The target is a hemerythrin-like domain-containing protein from Planctomycetaceae, and the sequence used here may be a single domain of it. The site is mostly helical, mixing nonpolar side chains with several acidic ones.

Target sequence: MATTEHNSRDNSLADSVALEYILLGDLQDLLGEPQPDEQTTRWIVAVLDALLDALPREMELKSEGGYLQPVLEQFPNWAGQIGDLATEKEYLFQKLHELRVQVESPGSFEVLANEIRLSLQEWMTMWTAHLRHERRILQSAFTLDVGCGD

Starting binder, a 65-residue miniprotein: ESLIKRLRAYSEEVFSEAVEEVVDRLEEKGFKNPPQLSRFRRRLGDHPNESAVAYLRRVARQFLD

The predicted pose of the binder on its target:
């Protein structure tokens, strides 16, 4: 029935995930620049704005596609952990928005730039851990199902 | 030829225009051979996607003002 919509959603999600990898990689490069300049800061702003647009879209595509629904249908005791993932994601997205605002603060940017840069690196660490957490839940649910069939 | 392969080739043509826009804006501001553009191109080759065009246009807009 919804085969065409399902295929379009899968392609859109794959496209969104690929864009996310590019943005996170570019952000990591820019934050690690040994001699940052105006070009570095302008590019960071573009990456942050792109992330702020891309992440809600990815979340919407995952929600519409039932990304974790098969886990909940087969393993309803994982509902608490899936709720924790959602809470974690919302917190990290809000933190990114707050950091984006700090990047635009005039007048004190050079002093706050080091603290802002470190905060963005910390955000990237937490976001990467979040993605790993999500993958662990998916892998554990399906691995446990196969291994527990004794 | 698969439909996915043709869609990727079409997207790469659109990327050429977006990449040139970024290059033009950077050169207007006096920036030459930006290393981040080379890093982006390499990463895009590893993870092709159509949405990167909008991202590149955001980059170009940062150098308009």
């Amino acid at each position: 029935m919804a085969t065409t919509e399902h295929n379009s959603r899968d392609n859109s999600l794959a496209d969104s995930v690929a864009l996310e990898y590019i943005l996170l990689g570019d952000l990591q490069d820019l934050l690690g620049e040994p001699q940052p300049d105006e070009q570095t800061t302008r590019w960071i702003v573009a990456v942050l704005d792109a992330l702020l647009d891309a992440l809600p879209r990815e979340m919407e595509l995952k929600s519409e596609g039932g990304y974790l629904q098969p886990v909940l249908e087969q393993f309803p005791n994982w509902a608490g952990q899936i709720g924790d993932l959602a809470t974690e994601k919302e917190y990290l997205f809000q933190k990114l928005h707050e950091l984006r605002v700090q990047v635009e603060s005039p007048g004190s940017f050079e002093v706050l730039a080091n603290e802002i840069r470190l905060s963005l690196q910390e955000w990237m660490t937490m976001w990467t851990a979040h993605l790993r957490h999500e993958r662990r839940i998916l892998q554990s649910a399906f691995t446990l199902d196969v291994g527990c069939g004794d | 030829e698969s439909l996915i392969k043709r869609l990727r080739a079409y997207s790469e043509e659109v990327f050429s225009e977006a990449v040139e826009e970024v290059v033009d804006r950077l050169e207007e501001k006096g920036f030459k051979n930006p290393p981040q553009l080379s890093r982006f191109r390499r990463r895009l080759g590893d993870h092709p996607n159509e949405s990167a065009v909008a991202y590149l246009r955001r980059v170009a807009r940062q150098f308009l003002d």

All structures and outcomes here are computed rather than measured, with each edit judged by a predicted interface score. The binder meets the target mainly through its helices 3 and 4. Each step is compared with the template, the best design so far.

Step 1 applies Tyr55Phe and Arg58Met to helix 4 of the starting binder, and the result ranks worse. Tyr55 lies among the target's Leu23, Val47 and Ala50 and hydrogen-bonds to its Asp26 and Trp43. Phenylalanine keeps the nonpolar packing but has no hydroxyl for those bonds. Met58 still touches target Asp53, without arginine's salt bridge. Either polar loss could be responsible, and the template stays.

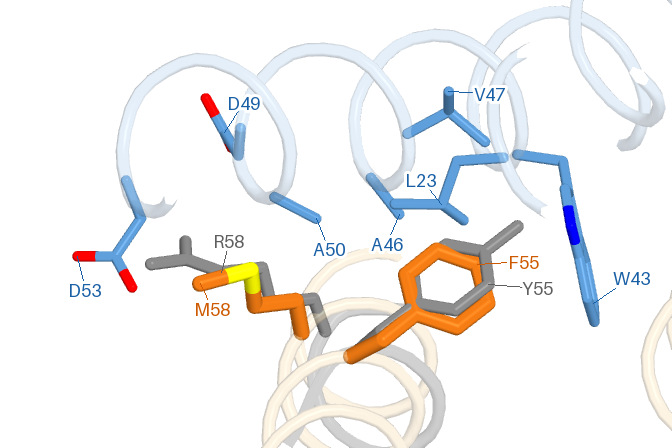
Tyr55Phe and Arg58Met near target Leu23, Trp43, Ala50 and Asp53, with old side chains gray, new ones orange and target residues blue. Only one of the repeated predictions is pictured each time, with dashes for its possible hydrogen bonds; the discussion ignores those that don't recur across predictions.

Step 2 pairs Leu26Gln in helix 2 with Phe31Trp in the following loop. It is far inferior by the score. In the template, Leu26 only grazes target Trp43, while Phe31 rests against target Gln39. The variant has no reliable placement, so any harm from the added polarity or the larger ring remains conjecture.

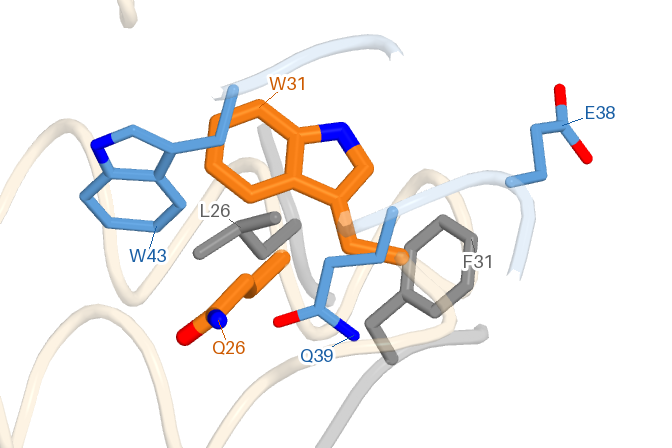
Phe31Trp and Leu26Gln, overlaid on the template's pose, beside target Glu38, Gln39 and Trp43.

In step 3, Leu37Gln and Arg43Glu, both in helix 3, are predicted to be severely damaging. Leu37 covers target Trp43, and Arg43 forms salt bridges with target Asp26 and Asp29. No dependable complex emerges, but glutamate would plausibly be repelled by those acids, and glutamine is a poorer nonpolar partner for the indole ring.

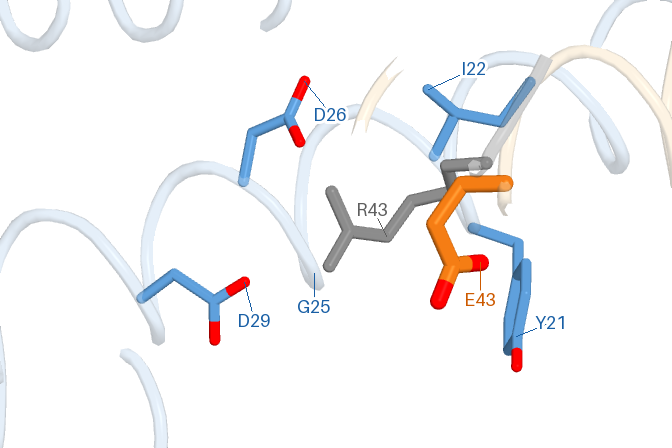
Arg43Glu with target Ile22, Asp26 and Asp29.

Step 4 introduces Asn49Ser, in the loop before helix 4, and Ser51Gln, within that helix. The design ranks better. Asn49 touches the target's Asp15, Ala18 and Leu19, whereas the smaller serine touches only Asp15. Gln51 gives up serine's hydrogen bond to Asp15 but stays against it and reaches target Arg57. Binder His47 also gains target Tyr21, while a few contacts farther along helix 4 disappear. The loop may settle more comfortably, though the contacts give no clear explanation. Both edits enter the template.

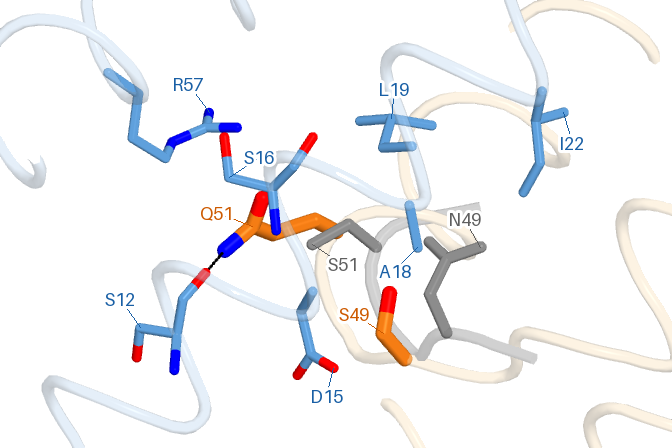
Asn49Ser and Ser51Gln near target Asp15, Ala18, Leu19 and Arg57.

Step 5 tests Arg43Leu with Phe63Met and ranks far worse. Arg43 lies along the target's Tyr21, Ile22 and Gly25 and pairs with both Asp26 and Asp29; leucine retains only Ile22. Binder Arg39 moves toward target Asp26, apparently without making up the loss. Met63, late in helix 4, preserves phenylalanine's contacts with target Gln39 and Trp43, so suspicion falls mainly on the missing arginine.

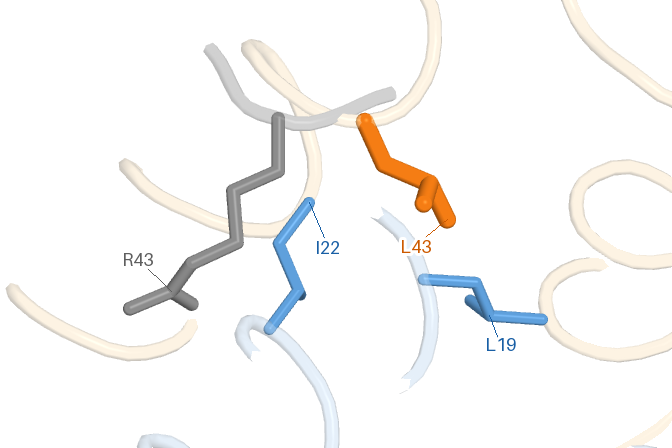
Arg43Leu near target Leu19 and Ile22, with the template overlaid on the new pose.

Phe40Tyr and Arg43Lys make up step 6, which is much inferior by the score. Lys43 keeps the positive charge and touches target Tyr21 and Ile22, yet forms neither salt bridge. Arginine's broad guanidinium group may be better at spanning two acids. Meanwhile, Tyr40 in helix 3 leaves target Trp43 for Ile22 and a hydrogen bond to Asp26, and binder Leu37 also loses the tryptophan. Either edit could drive this rearrangement.

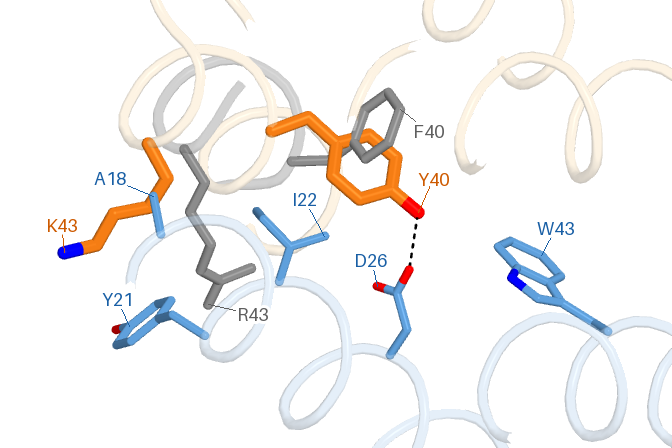
Phe40Tyr and Arg43Lys among target Tyr21, Ile22, Asp26 and Trp43, with the template overlaid on the new pose.

Step 7 combines Leu26Met with Ala52Leu, and the pair is predicted to be highly damaging. Leu26 now packs against target Trp43, and Ala52 in helix 4 just brushes target Leu19. The variant cannot be placed with confidence. Leucine may be too bulky for position 52, but the template's light contact there does not explain so large a drop.

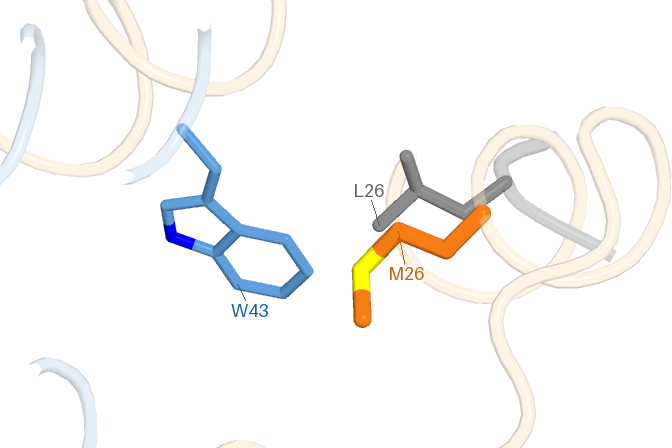
Leu26Met beside target Trp43.

Step 8, Leu37Met with Tyr55Leu, ranks far below the template. Tyr55 currently packs against the target's Ile22, Leu23, Val47 and Ala50 while making its hydrogen bonds. Leucine offers neither that reach nor a hydroxyl, and Met37 puts a more flexible chain where leucine meets target Trp43. These are possible causes only, as the modelled pose is uncertain.

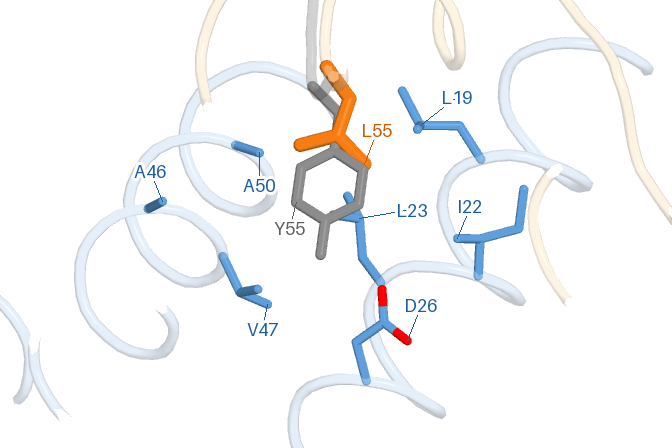
Tyr55Leu amid target Ile22, Leu23, Asp26, Val47 and Ala50.

For step 9 the edits are Phe40Tyr and Tyr55Val, and the score falls sharply. No convincing arrangement is found. Valine would probably leave much of the tyrosine's pocket empty, while Tyr40 adds a hydroxyl to a ring that packs against target Trp43.

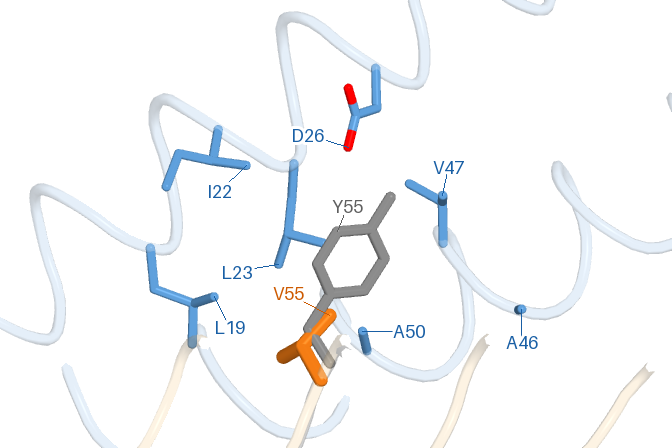
Tyr55Val with target Leu23, Asp26, Val47 and Ala50.

Step 10 makes Asn33Ser, in the loop before helix 3, and Leu44Gln, within the helix. This variant is markedly inferior by the score. Asn33 hydrogen-bonds to target Glu33 and Leu44 packs against target Ile22, but neither replacement holds a consistent contact. The binder shifts, and its Arg39 loses the salt bridge to target Asp29. Serine may be too short, or glutamine too polar, to secure its end of the helix.

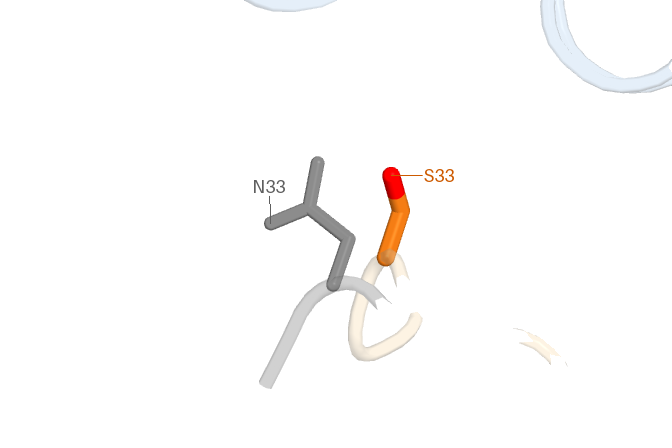
Asn33Ser, with the template overlaid on the new pose and no target residue near enough to draw.

With Leu37Lys and Arg39Ile, step 11 ranks far worse and yields no trustworthy pose. Lysine brings a charge to the nonpolar contact with target Trp43, and isoleucine cannot reproduce the salt bridge from Arg39, in helix 3, to target Asp29. Each seems mismatched to its partner.

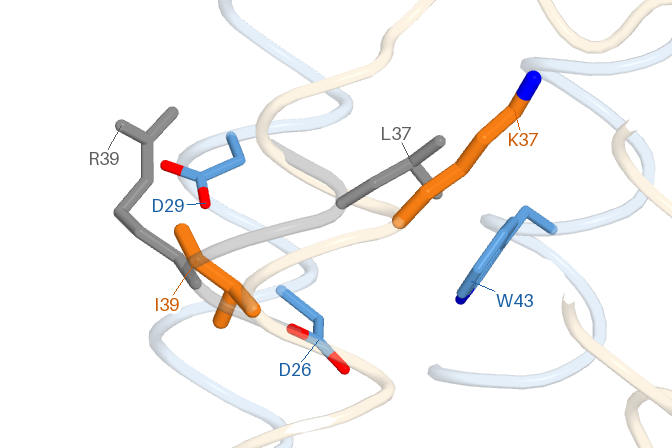
Leu37Lys and Arg39Ile near target Asp26, Asp29 and Trp43.

Step 12 changes the end of helix 4 with Gln62Glu and Phe63Leu, which together are predicted to be advantageous. Glu62 keeps glutamine's contact with target Arg42 and adds Ala46. Its negative charge may suit that arginine, although no salt bridge appears and target Asp49 brings a like charge close by. Leu63 touches target Gln39 and Trp43 just as phenylalanine does, suggesting that a ring is unnecessary here. Neither edit can be credited alone, and both join the template.

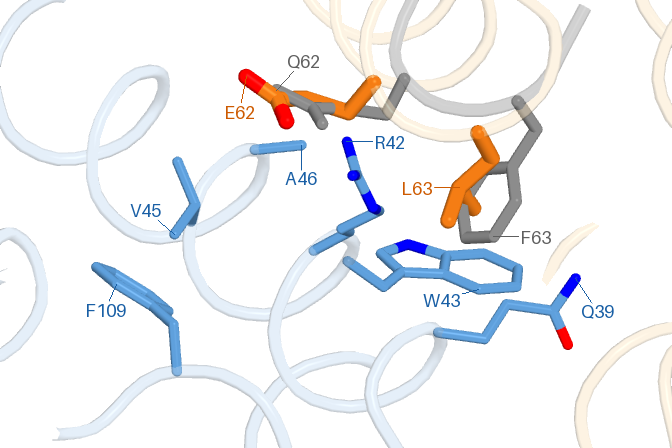
Gln62Glu and Phe63Leu beside target Gln39, Arg42, Trp43 and Ala46.

In step 13, Gln36Lys and Arg58Phe prove far inferior by the score. Gln36 in helix 3 rests on target Asp29 and Leu30, and Arg58 now forms salt bridges with target Asp49 and Asp53. Phenylalanine has no polar group for those acids, but with the pose unresolved, its share of the loss is unknown.

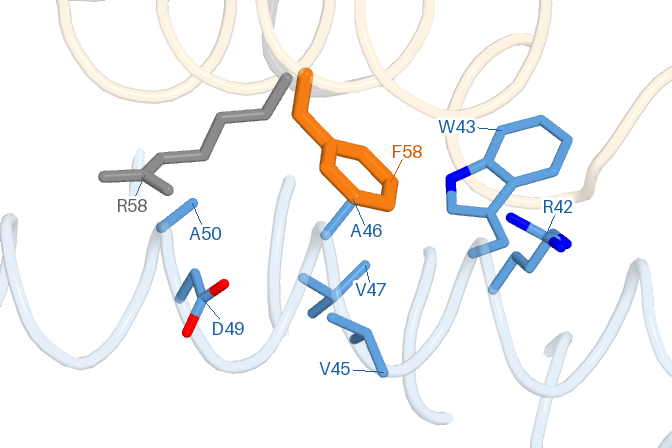
Arg58Phe, overlaid on the template's pose, near target Ala46, Asp49 and Ala50.

Step 14 couples Arg39Lys with Arg58Phe and ranks much worse. Lys39 preserves the salt bridge to target Asp29. Phe58 abandons the acids for the target's Leu23, Ala46, Val47 and Ala50, largely the patch that binder Tyr55 occupies in the template. Binder Val59 also loses target Trp43. The ring may be drawing helix 4 out of position, though the lysine could contribute too.

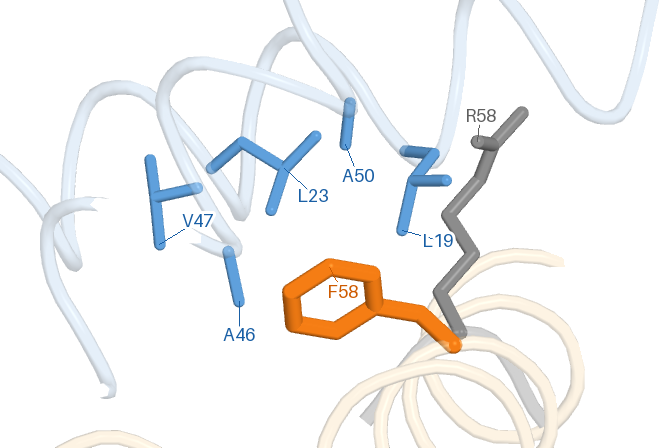
Arg58Phe by target Leu23, Ala46, Val47 and Ala50, with the template overlaid on the new pose.

Arg39His and Phe40Tyr, in step 15, are predicted to be strongly damaging. His39 trades the salt bridge with target Asp29 for contact with Ile22. Tyr40 again leaves target Trp43 and hydrogen-bonds to Asp26, while binder Arg43 loses its bridge to that acid. The recurrence suggests that the added hydroxyl favors a competing arrangement, although Phe40Tyr is never tested alone.

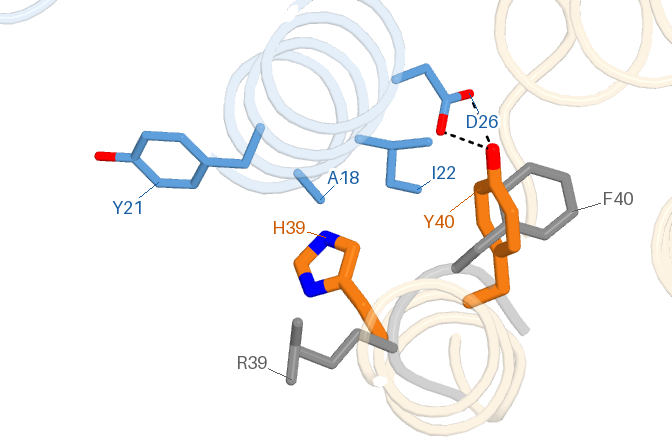
Arg39His and Phe40Tyr near target Tyr21, Ile22 and Asp26, with the template overlaid on the new pose.

Step 16 brings together Phe31Thr and Tyr55Ile, and the ranking drops steeply. The binder's position is left undetermined. Threonine removes the ring that meets target Gln39 and Trp43. Isoleucine, like every other replacement tried for Tyr55, cannot hydrogen-bond to target Asp26 or Trp43, which may be their shared weakness.

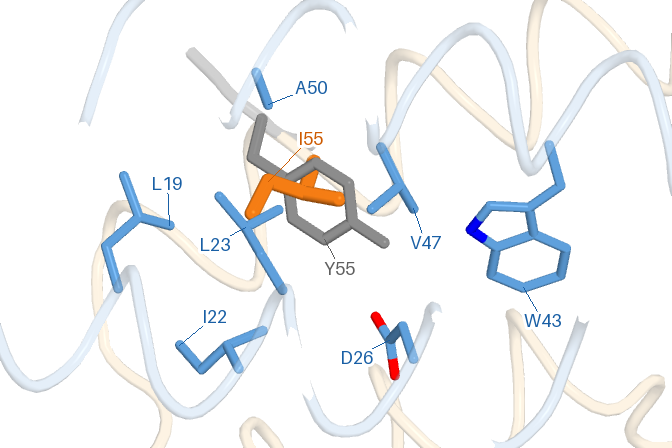
Tyr55Ile, overlaid on the template's pose, among target Leu23, Asp26, Trp43 and Val47.

Step 17 tries Phe31Val and Arg58Trp, which are predicted to be tolerated, ranking about level with the template. Val31 keeps target Gln39 but loses Trp43, which binder Gln36 now touches. Trp58 packs against the target's Ala46, Asp49 and Ala50 and hydrogen-bonds to Asp53. Salt bridges therefore seem dispensable at position 58. A hydrogen-bond donor may be what matters, since arginine and tryptophan have one while methionine and phenylalanine do not. With no gain, the template is unchanged.

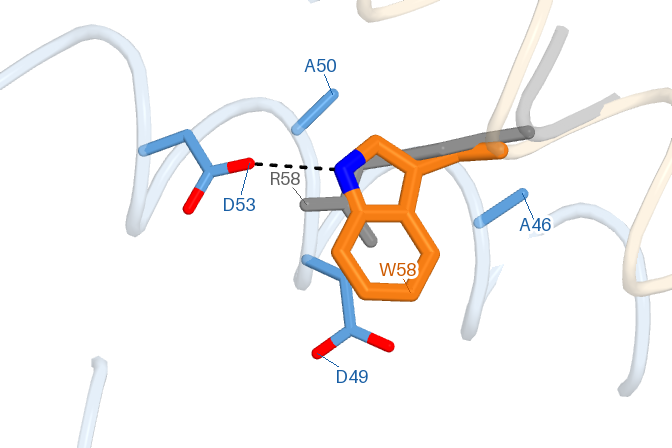
Arg58Trp with target Ala46, Asp49, Ala50 and Asp53.

Step 18 installs Arg39Asn and Leu44Lys and is greatly inferior by the score. No credible pose results. Asparagine is probably too short and lacks the charge to replace arginine at target Asp29, while lysine places a charge where leucine meets target Ile22.

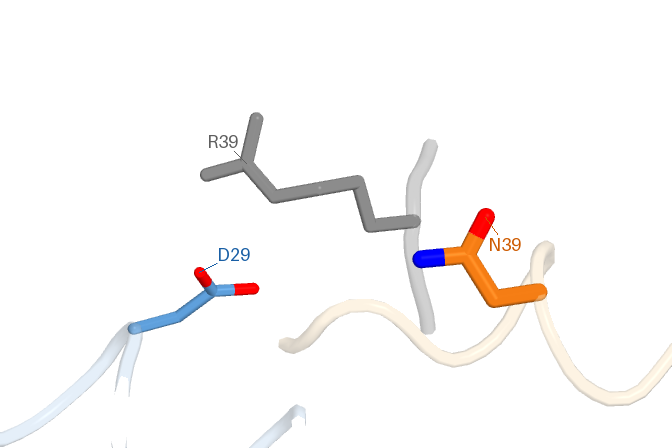
Arg39Asn, overlaid on the template's pose, beside target Asp29.

In step 19, Phe40Trp and Ser49Gln rank far worse, again without a well-defined complex. Both enlarge an interface side chain, the first against target Trp43 and the second against target Asp15. Crowding is a reasonable guess, but cannot be assigned to either.

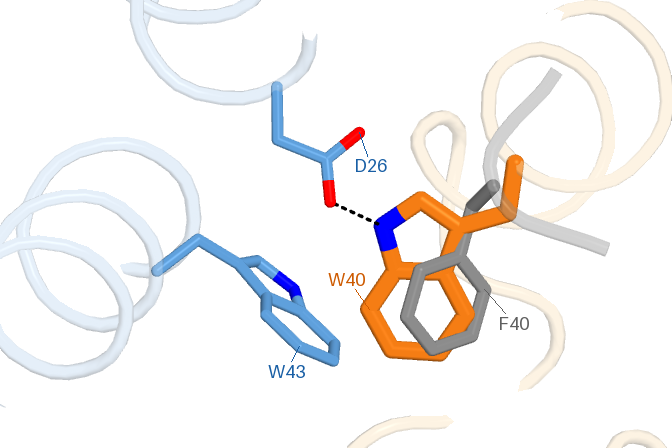
Phe40Trp near target Asp26 and Trp43.

The best design overall comes from step 12 and carries Asn49Ser, Ser51Gln, Gln62Glu and Phe63Leu. It ranks far better than the starting binder, and its predicted interface is confident.

Final sequence: ESLIKRLRAYSEEVFSEAVEEVVDRLEEKGFKNPPQLSRFRRRLGDHPSEQAVAYLRRVARELLD

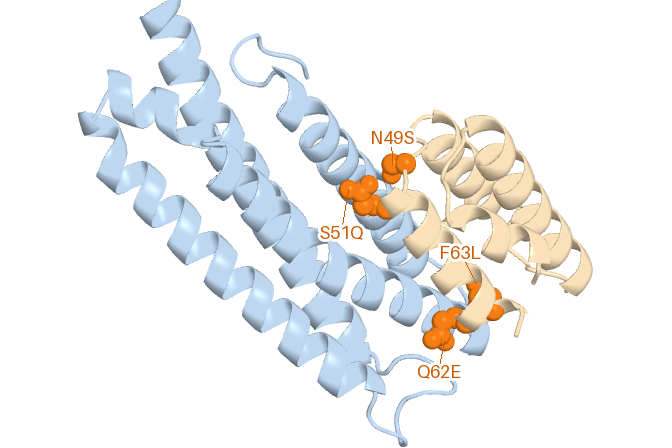
The final complex, with the target pale blue, the binder pale orange and side chains that differ from the start shown as orange spheres.

The predictions favor a binder that covers the target's nonpolar surface while pairing with its acids, though paired edits leave individual contributions uncertain. Binder Tyr55 appears central, with its ring among target Ile22, Leu23, Val47 and Ala50 and its hydroxyl bonded to Asp26 and Trp43. Binder Leu26, Leu37, Phe40, Val59 and Leu63 supply nonpolar cover for target Trp43, and Leu44 does so for Ile22. Arginine is favored at binder positions 39 and 43, facing target Asp26 and Asp29. Position 58 accepts arginine or tryptophan, either able to donate a hydrogen bond to target Asp53, and position 31 accepts phenylalanine or, alongside Trp58, valine. At the edges, the favored binder pairs are Ser49 with Gln51 and Glu62 with Leu63.

The predictions argue against replacing Tyr55 or Arg43, even conservatively, and against polar or charged side chains at binder positions 37 and 44. They also disfavor enlarging Phe40, removing the positive charge at 39, and placing a wholly nonpolar side chain at 58.